# Side-chain replacements in a minibinder against a phage WhiB-like protein

The target is a WhiB-like iron-sulfur binding domain containing protein from an uncultured Caudovirales phage.

Target sequence: MTLRQIERKYIELQEAIRNNDGVQCAELPSVFFPNDEPDPESRQVMVDVAKQICNDCPVKLRCFDYALSAGMHGIWGGTTYEERQKLKASS

Starting binder sequence: GSDDDDASDRRARRLFRLALLLFEAFVKEAASRGGDKDRYLEKGVEYMIRAMKKIKSRNPALVKELKRAARRILERYLSRREVRRIMRQL

Modelled complex:
Amino acid sequence: MTLRQIERKYIELQEAIRNNDGVQCAELPSVFFPNDEPDPESRQVMVDVAKQICNDCPVKLRCFDYALSAGMHGIWGGTTYEERQKLKASS
Amino acid sequence: GSDDDDASDRRARRLFRLALLLFEAFVKEAASRGGDKDRYLEKGVEYMIRAMKKIKSRNPALVKELKRAARRILERYLSRREVRRIMRQL
Repeated sequence: MTLRQIERKYIELQEAIRNNDGVQCAELPSVFFPNDEPDPESRQVMVDVAKQICNDCPVKLRCFDYALSAGMHGIWGGTTYEERQKLKASS
Repeated sequence: GSDDDDASDRRARRLFRLALLLFEAFVKEAASRGGDKDRYLEKGVEYMIRAMKKIKSRNPALVKELKRAARRILERYLSRREVRRIMRQL
């Protein structure tokens, strides 16, 4: 995947967000980066809430596709970094 | 203009819903644990305070609604004494 291809995915994701008048995760982004939380039990609560929010997000698939291609950390499109790394390893 | 006010209000209401969802998740977890419940309550309070600060800058009237909703969540899971203790922090 080239940097130009990744940049195109980013631009398309941002356009989709704009067309849907924003996304809920932008209002409190730290919930979507649970690996920054040192307590593993609190981390799991954050993961569960973030996935619930992503499940209803209108840009979920574009968000996932960008994060997979760009190697993003955090929760994108209802997936954790670890889940996306497993997908890359199996392909 | 009124379009900017509408967008700011929509953002505040999105944060309102997110804050309550997250707060309830931590309070429910605290209530389901025998020990170490204070860890979950502390984290729930931390995120609620962050949300209140962001909402206050956009729609200060909505902060009062958020506090009332937070109290109702606590009342579902915790004793009156615990509810009062947590609400003092908010």

All structures and outcomes below are computational predictions, and none has been tested experimentally.

## Trial 1

The replacement L22→V, in the binder's first helix, comes out ahead of the starting design in the prediction. Valine retains leucine's hydrophobic contacts with target V31 and V49. Nearby, binder L18 gains contact with target E27 and binder A25 with target V49, although binder R39 loses its packing against target D39. The shorter side chain may let the helix sit closer to the target. This variant becomes the baseline, the best design so far, on which the next trial is built.

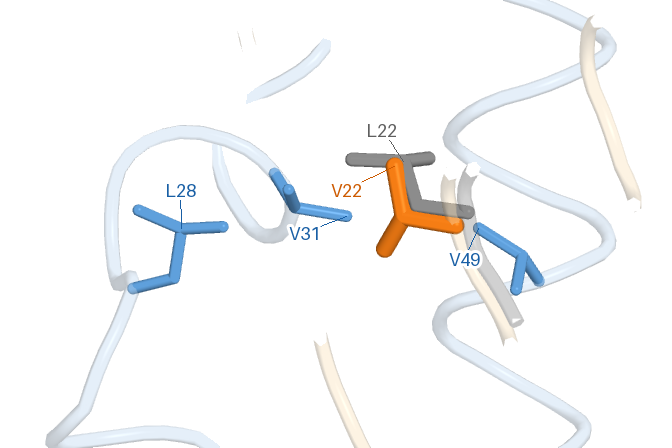
L22→V with target L28, V31 and V49, showing the old side chain in gray, the new one in orange and target residues in blue. Only one of the repeated predictions is pictured each time, with dashes for its possible hydrogen bonds; the text goes by what most predictions agree on, which may be fewer bonds.

## Trial 2

With R11→Q and A25→Q together, the modelled interface deteriorates sharply. Binder R11 rests against target E27, whereas the uncharged glutamine only grazes it. At position 25, glutamine extends alanine's contact with target V49 to include V45, placing a polar amide against two hydrophobic side chains. Either replacement could be responsible, and neither is kept.

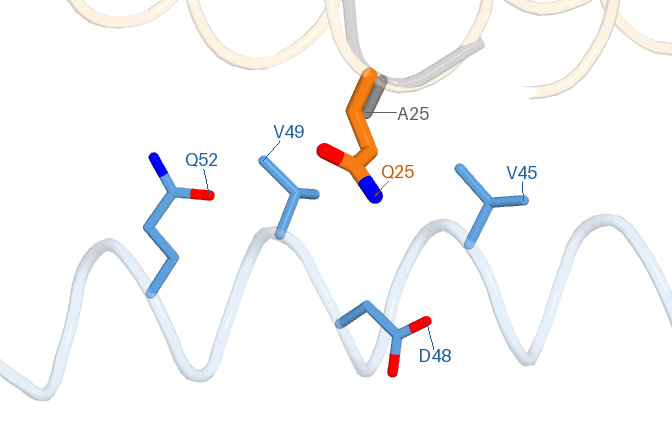
A25→Q with target V45, D48, V49 and Q52.

## Trial 3

The pair L18→H and E29→D is far inferior to the baseline by the score. Binder L18 lies against target Q24, E27, L28 and I53, but histidine retains only Q24 and I53. The shortened acid at position 29 still meets target V45. Despite some new contacts elsewhere, binder R11 loses its packing against target E27, and binder R14 its salt bridge to the same residue. A polar ring may fit the leucine's partly hydrophobic site poorly, though its effect is not isolated. Both replacements are discarded.

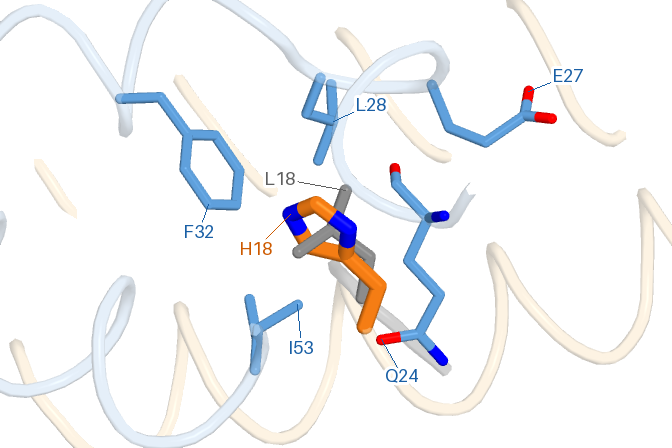
L18→H with target Q24, E27, L28, F32 and I53.

## Trial 4

Combining R10→L with F26→W is predicted to weaken binding. Leucine cannot form the salt bridge that binder R10 makes with target D21. Tryptophan keeps phenylalanine's contacts with target S42 and V45 and adds M46. Meanwhile, binder R14 exchanges its salt bridge to target E27 for hydrogen bonds to the backbone of target N20 and G22, and binder V22 loses target V49. Lost charge pairing and displacement by the larger ring are both plausible causes. The baseline is unchanged.

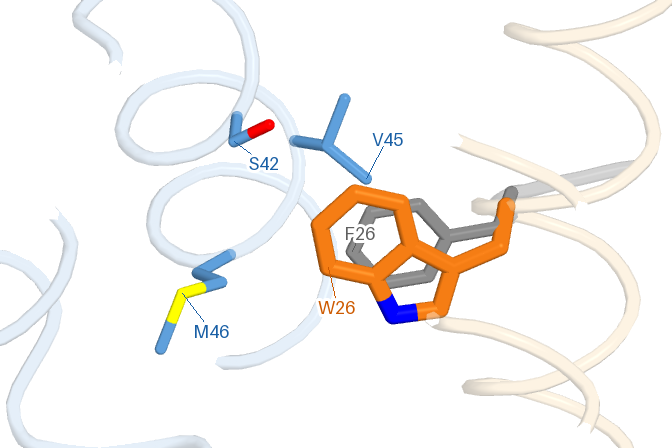
F26→W with target S42, V45 and M46.

## Trial 5

The replacements R10→Y and L15→F come out far behind in the prediction. In the baseline, binder R10 pairs with target D21 and binder L15 leans on target E27. The variant puts uncharged aromatic rings at both positions facing these acids. Its placement on the target is too uncertain to assign new contacts or to separate the two effects, and it is dropped.

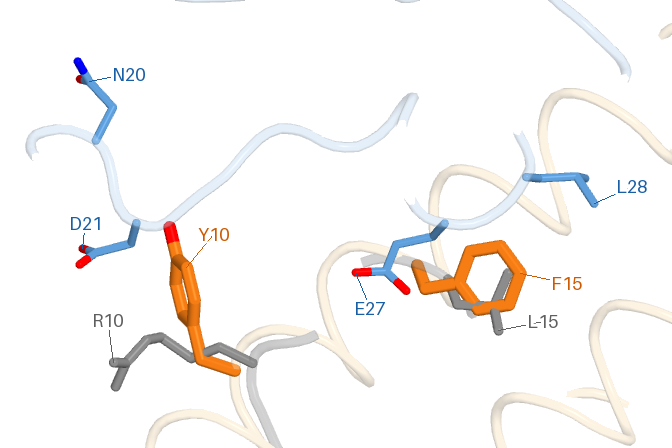
R10→Y and L15→F with target N20, D21, E27 and L28.

## Trial 6

When L15→E is combined with K43→R, predicted binding weakens greatly. No reliable binding arrangement emerges, so only the chemistry can be assessed. Glutamate at binder position 15 would bring a negative charge next to target E27, where leucine made contact. Arginine at position 43, in the second helix, preserves the positive charge with which lysine pairs with target E37. The pair is not adopted.

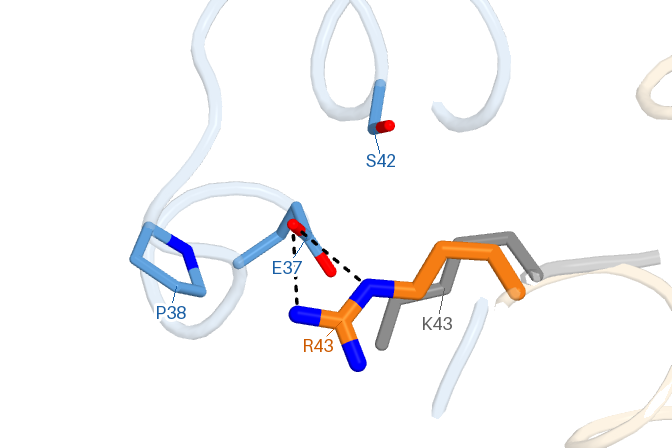
K43→R with target E37, P38 and S42.

## Trial 7

On its own, K43→R is about level with the baseline by the score. Arginine forms a salt bridge with target E37 just as lysine does, so either basic side chain appears to serve. This points to L15→E as the likely source of the loss in trial 6, perhaps through repulsion from target E27. The baseline retains K43.

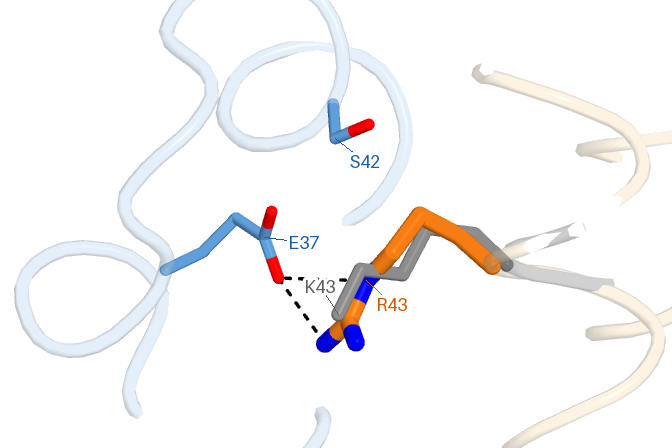
K43→R with target E37 and S42.

## Trial 8

The single replacement F26→M leaves the design far behind in the prediction. Binder F26, in the first helix, lies against S42 and V45 on a target helix. With methionine, the binder can no longer be positioned with confidence. Both side chains are hydrophobic, which suggests that the shape and rigidity of the phenyl ring matter here. Phenylalanine stays.

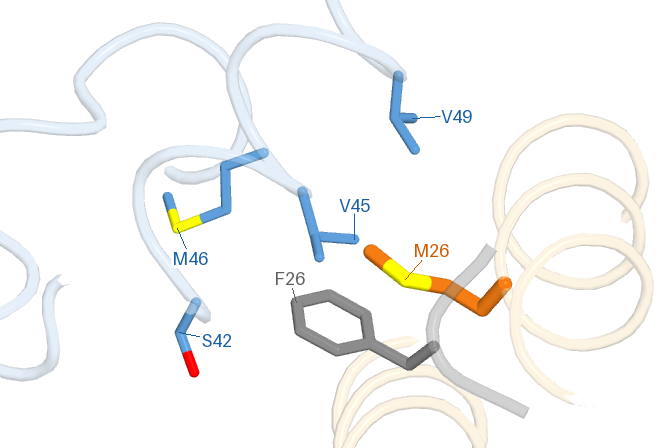
F26→M with target S42, V45, M46 and V49.

## Trial 9

The modelled interface deteriorates with A25→G. The methyl group of binder A25 sits against target V49, while glycine makes only marginal contact with target V45 and V49. Removing the methyl group probably costs a small hydrophobic contact, and glycine also tends to destabilize a helix. Alanine is retained.

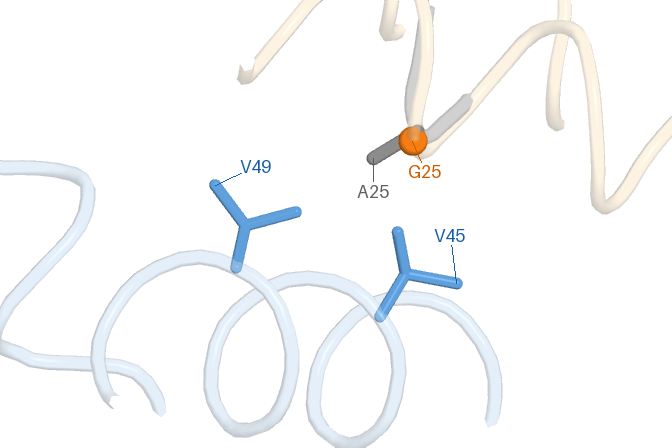
A25→G with target V45 and V49.

## Trial 10

The charge reversal R10→E is inferior to the baseline by the score. Binder R10 touches target D21 and forms a salt bridge with it, whereas glutamate has no consistent partner on the target. Binder R39 regains its packing against target D39, but this does not compensate. The result suggests a preference for positive charge opposite target D21, consistent with the losses in the two earlier pairs that removed this arginine. R10 remains.

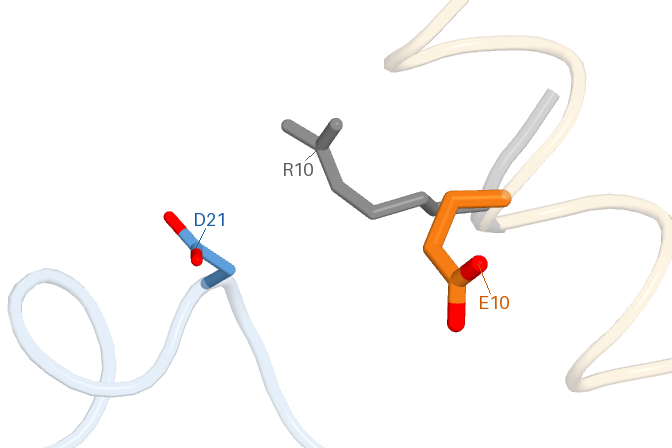
R10→E with target D21.

## Trial 11

A25→F is predicted to weaken binding. The ring reaches target D48 and Q52 as well as alanine's partner V49, and binder L21 gains contacts with target V49 and I53. The added contacts do not themselves explain the loss; the bulky ring may crowd the helices or sit poorly beside the polar target residues. With glycine also behind, a small side chain that favors helix seems best suited, and A25 is kept.

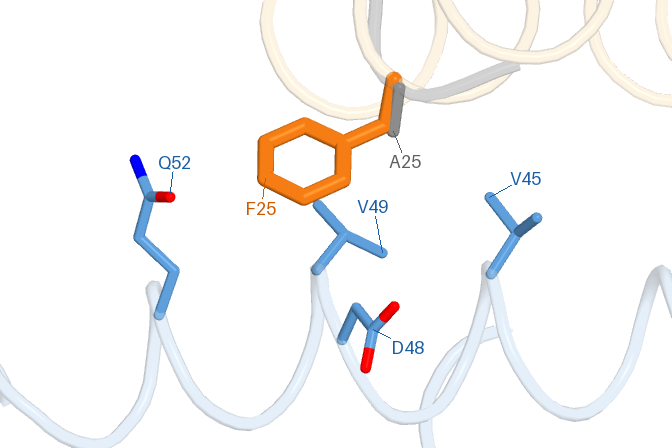
A25→F with target V45, D48, V49 and Q52.

## Trial 12

With Y40→L and Y47→F, both in the binder's second helix, the modelled interface improves. Leucine at position 40 still touches target E41 but gives up tyrosine's hydrogen bond to it and the contact with target V45. Phenylalanine at position 47 keeps target L28 and V31 and adds S30 and M46. Binder R39 also gains packing against target D39. Without its hydroxyl, the ring at 47 may settle better into this largely hydrophobic patch, but neither replacement is tested alone. Both enter the new baseline.

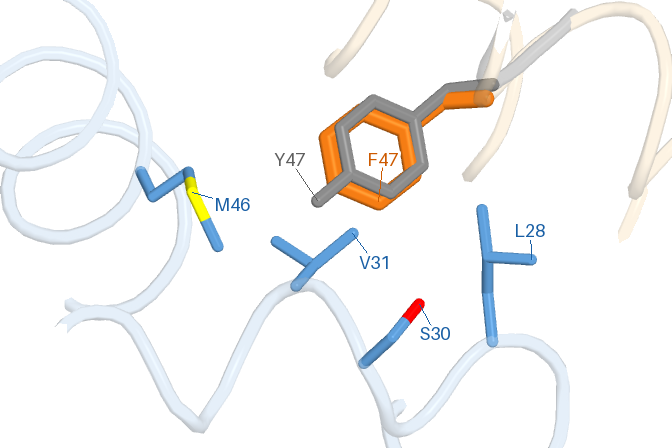
Y47→F with target L28, S30, V31 and M46.

## Trial 13

R14→K leaves predicted binding essentially unchanged. Binder R14 donates a hydrogen bond to the backbone of target D21, lies along target Q24 and E27, and forms a salt bridge with E27. Lysine keeps the backbone hydrogen bond and pairs with D21 instead, losing the other contacts. One salt bridge apparently substitutes for the other. Arginine stays in the baseline.

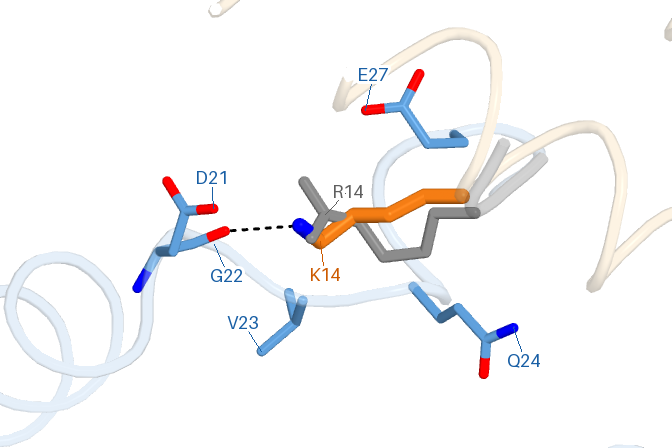
R14→K with target D21, G22, V23, Q24 and E27.

## Trial 14

The replacement L15→A comes out about even in the prediction. Alanine still touches target E27, as leucine does, and binder K54 gains contact with the same residue. The rest of the leucine side chain therefore seems to contribute little, so the loss in trial 6 more likely reflects the introduced acid than the missing leucine. L15 is retained.

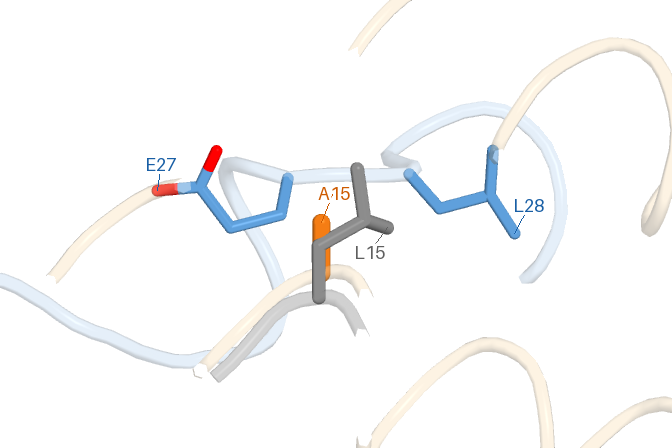
L15→A with target E27 and L28.

## Trial 15

Together, F26→M and D36→K are far inferior by the score. In the current baseline, binder F26 contacts target S42, V45 and M46, of which methionine keeps only V45. Position 36 lies in the loop between the binder's first two helices and makes no persistent target contact as either aspartate or lysine. The visible loss is thus at position 26, although the pair alone cannot establish the cause. Neither is carried forward.

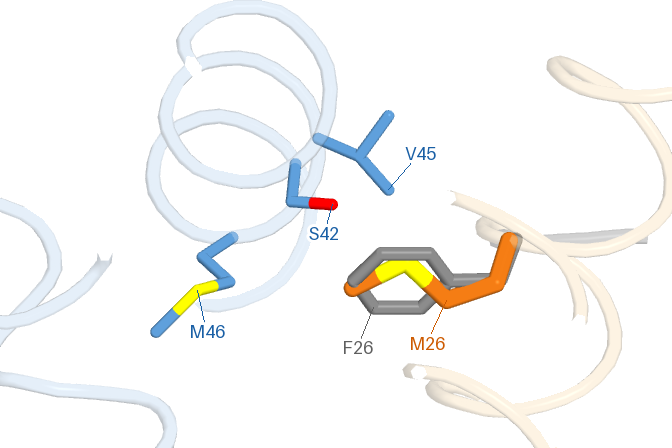
F26→M with target S42, V45 and M46.

## Trial 16

D36→K alone makes no appreciable difference to the modelled interface. Aspartate at this binder position has no stable partner, and lysine merely brushes target E41. A complementary charge evidently offers little when the side chain stays at the margin of the interface. The baseline keeps D36.

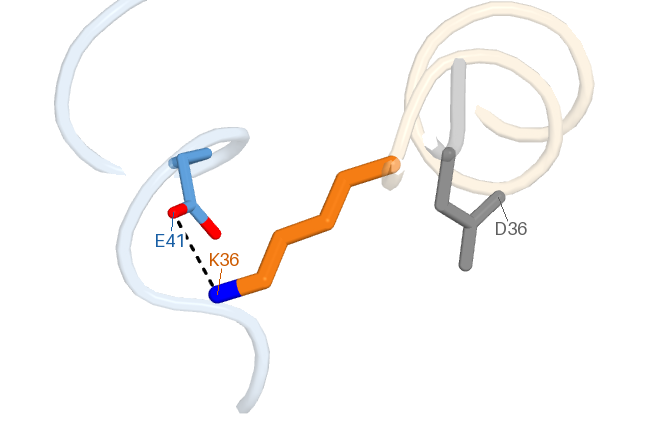
D36→K with target E41.

## Trial 17

F26→M, now applied alone to the baseline containing L40 and F47, is predicted to weaken binding. Methionine again touches target V45 but loses phenylalanine's contacts with S42 and M46, supporting the inference that the ring covers this surface better. The decline is smaller than in trial 15, and the contacts do not explain why adding D36→K deepens it. F26 is kept.

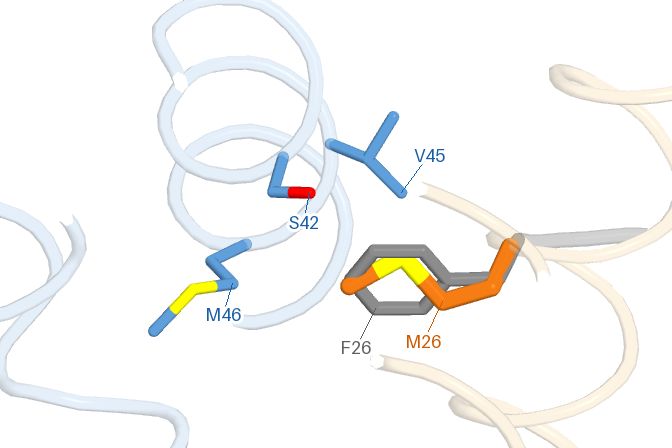
F26→M with target S42, V45 and M46.

## Trial 18

The modelled interface deteriorates markedly with L15→F and R17→A. Phenylalanine adds target L28 to leucine's contact with E27, while alanine removes the slight contact of binder R17 with target Q24. Binder L21 and K54 gain interactions, but binder R10 loses its salt bridge to target D21, binder L18 loses target E27, and binder F26 loses target M46. The larger ring may shift the first helix. Both variants containing it fall far behind, though each carries a second replacement. This pair is discarded.

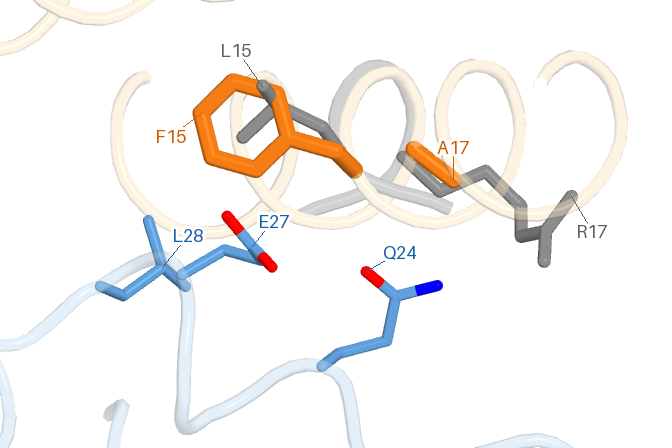
L15→F and R17→A with target Q24, E27 and L28.

## Final design and preferences of the target

The best design is the baseline established in trial 12. It carries L22→V, Y40→L and Y47→F, comes out far ahead of the starting design in the prediction, and has a confidently modelled interface.

Final binder sequence: GSDDDDASDRRARRLFRLALLVFEAFVKEAASRGGDKDRLLEKGVEFMIRAMKKIKSRNPALVKELKRAARRILERYLSRREVRRIMRQL

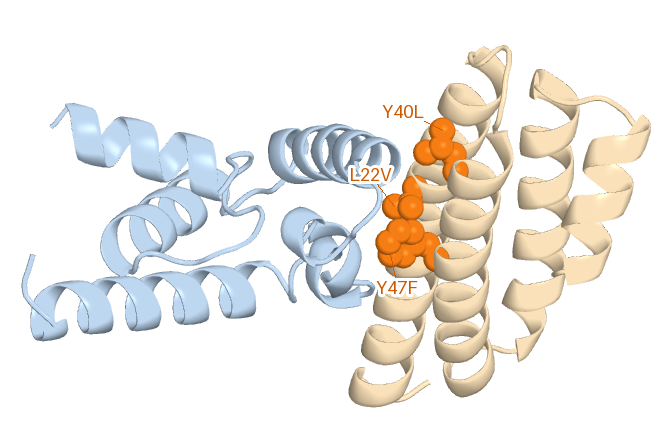
The final complex, with the target in pale blue, the binder in pale orange and side chains that differ from the start as orange spheres.

The predictions favor a closely fitted hydrophobic center. Binder L18, V22, A25, F26 and F47 cover the surface formed by target L28, V31, V45, M46, V49 and I53. Valine is preferred to leucine at position 22, alanine to glycine or phenylalanine at 25, and phenylalanine to methionine at 26. Leucine at 40 and phenylalanine at 47 are favored as a pair over two tyrosines.

Around this center, the modelled interface sets basic binder residues against the target's acids: R10 with D21, R14 and R58 with E27, R33 with E41, R39 with D39, and K43 with E37. Arginine and lysine serve about equally at positions 14 and 43. Binder R50 and K54 add hydrogen bonds to target S30 and the backbone of target E27, although these positions are not varied. Position 15 accepts leucine or alanine, and position 36 either charge when changed alone.

The predictions disfavor an acid at binder position 10 and probably at 15, where it would face a target acid. Phenylalanine at 15, histidine at 18, glutamine at 25 and tryptophan at 26 also warrant caution, though each appears only alongside another replacement. Reaching more target residues is not enough in these models, which seem to reward side chains that fit the hydrophobic surface while leaving the surrounding charge pairs in place.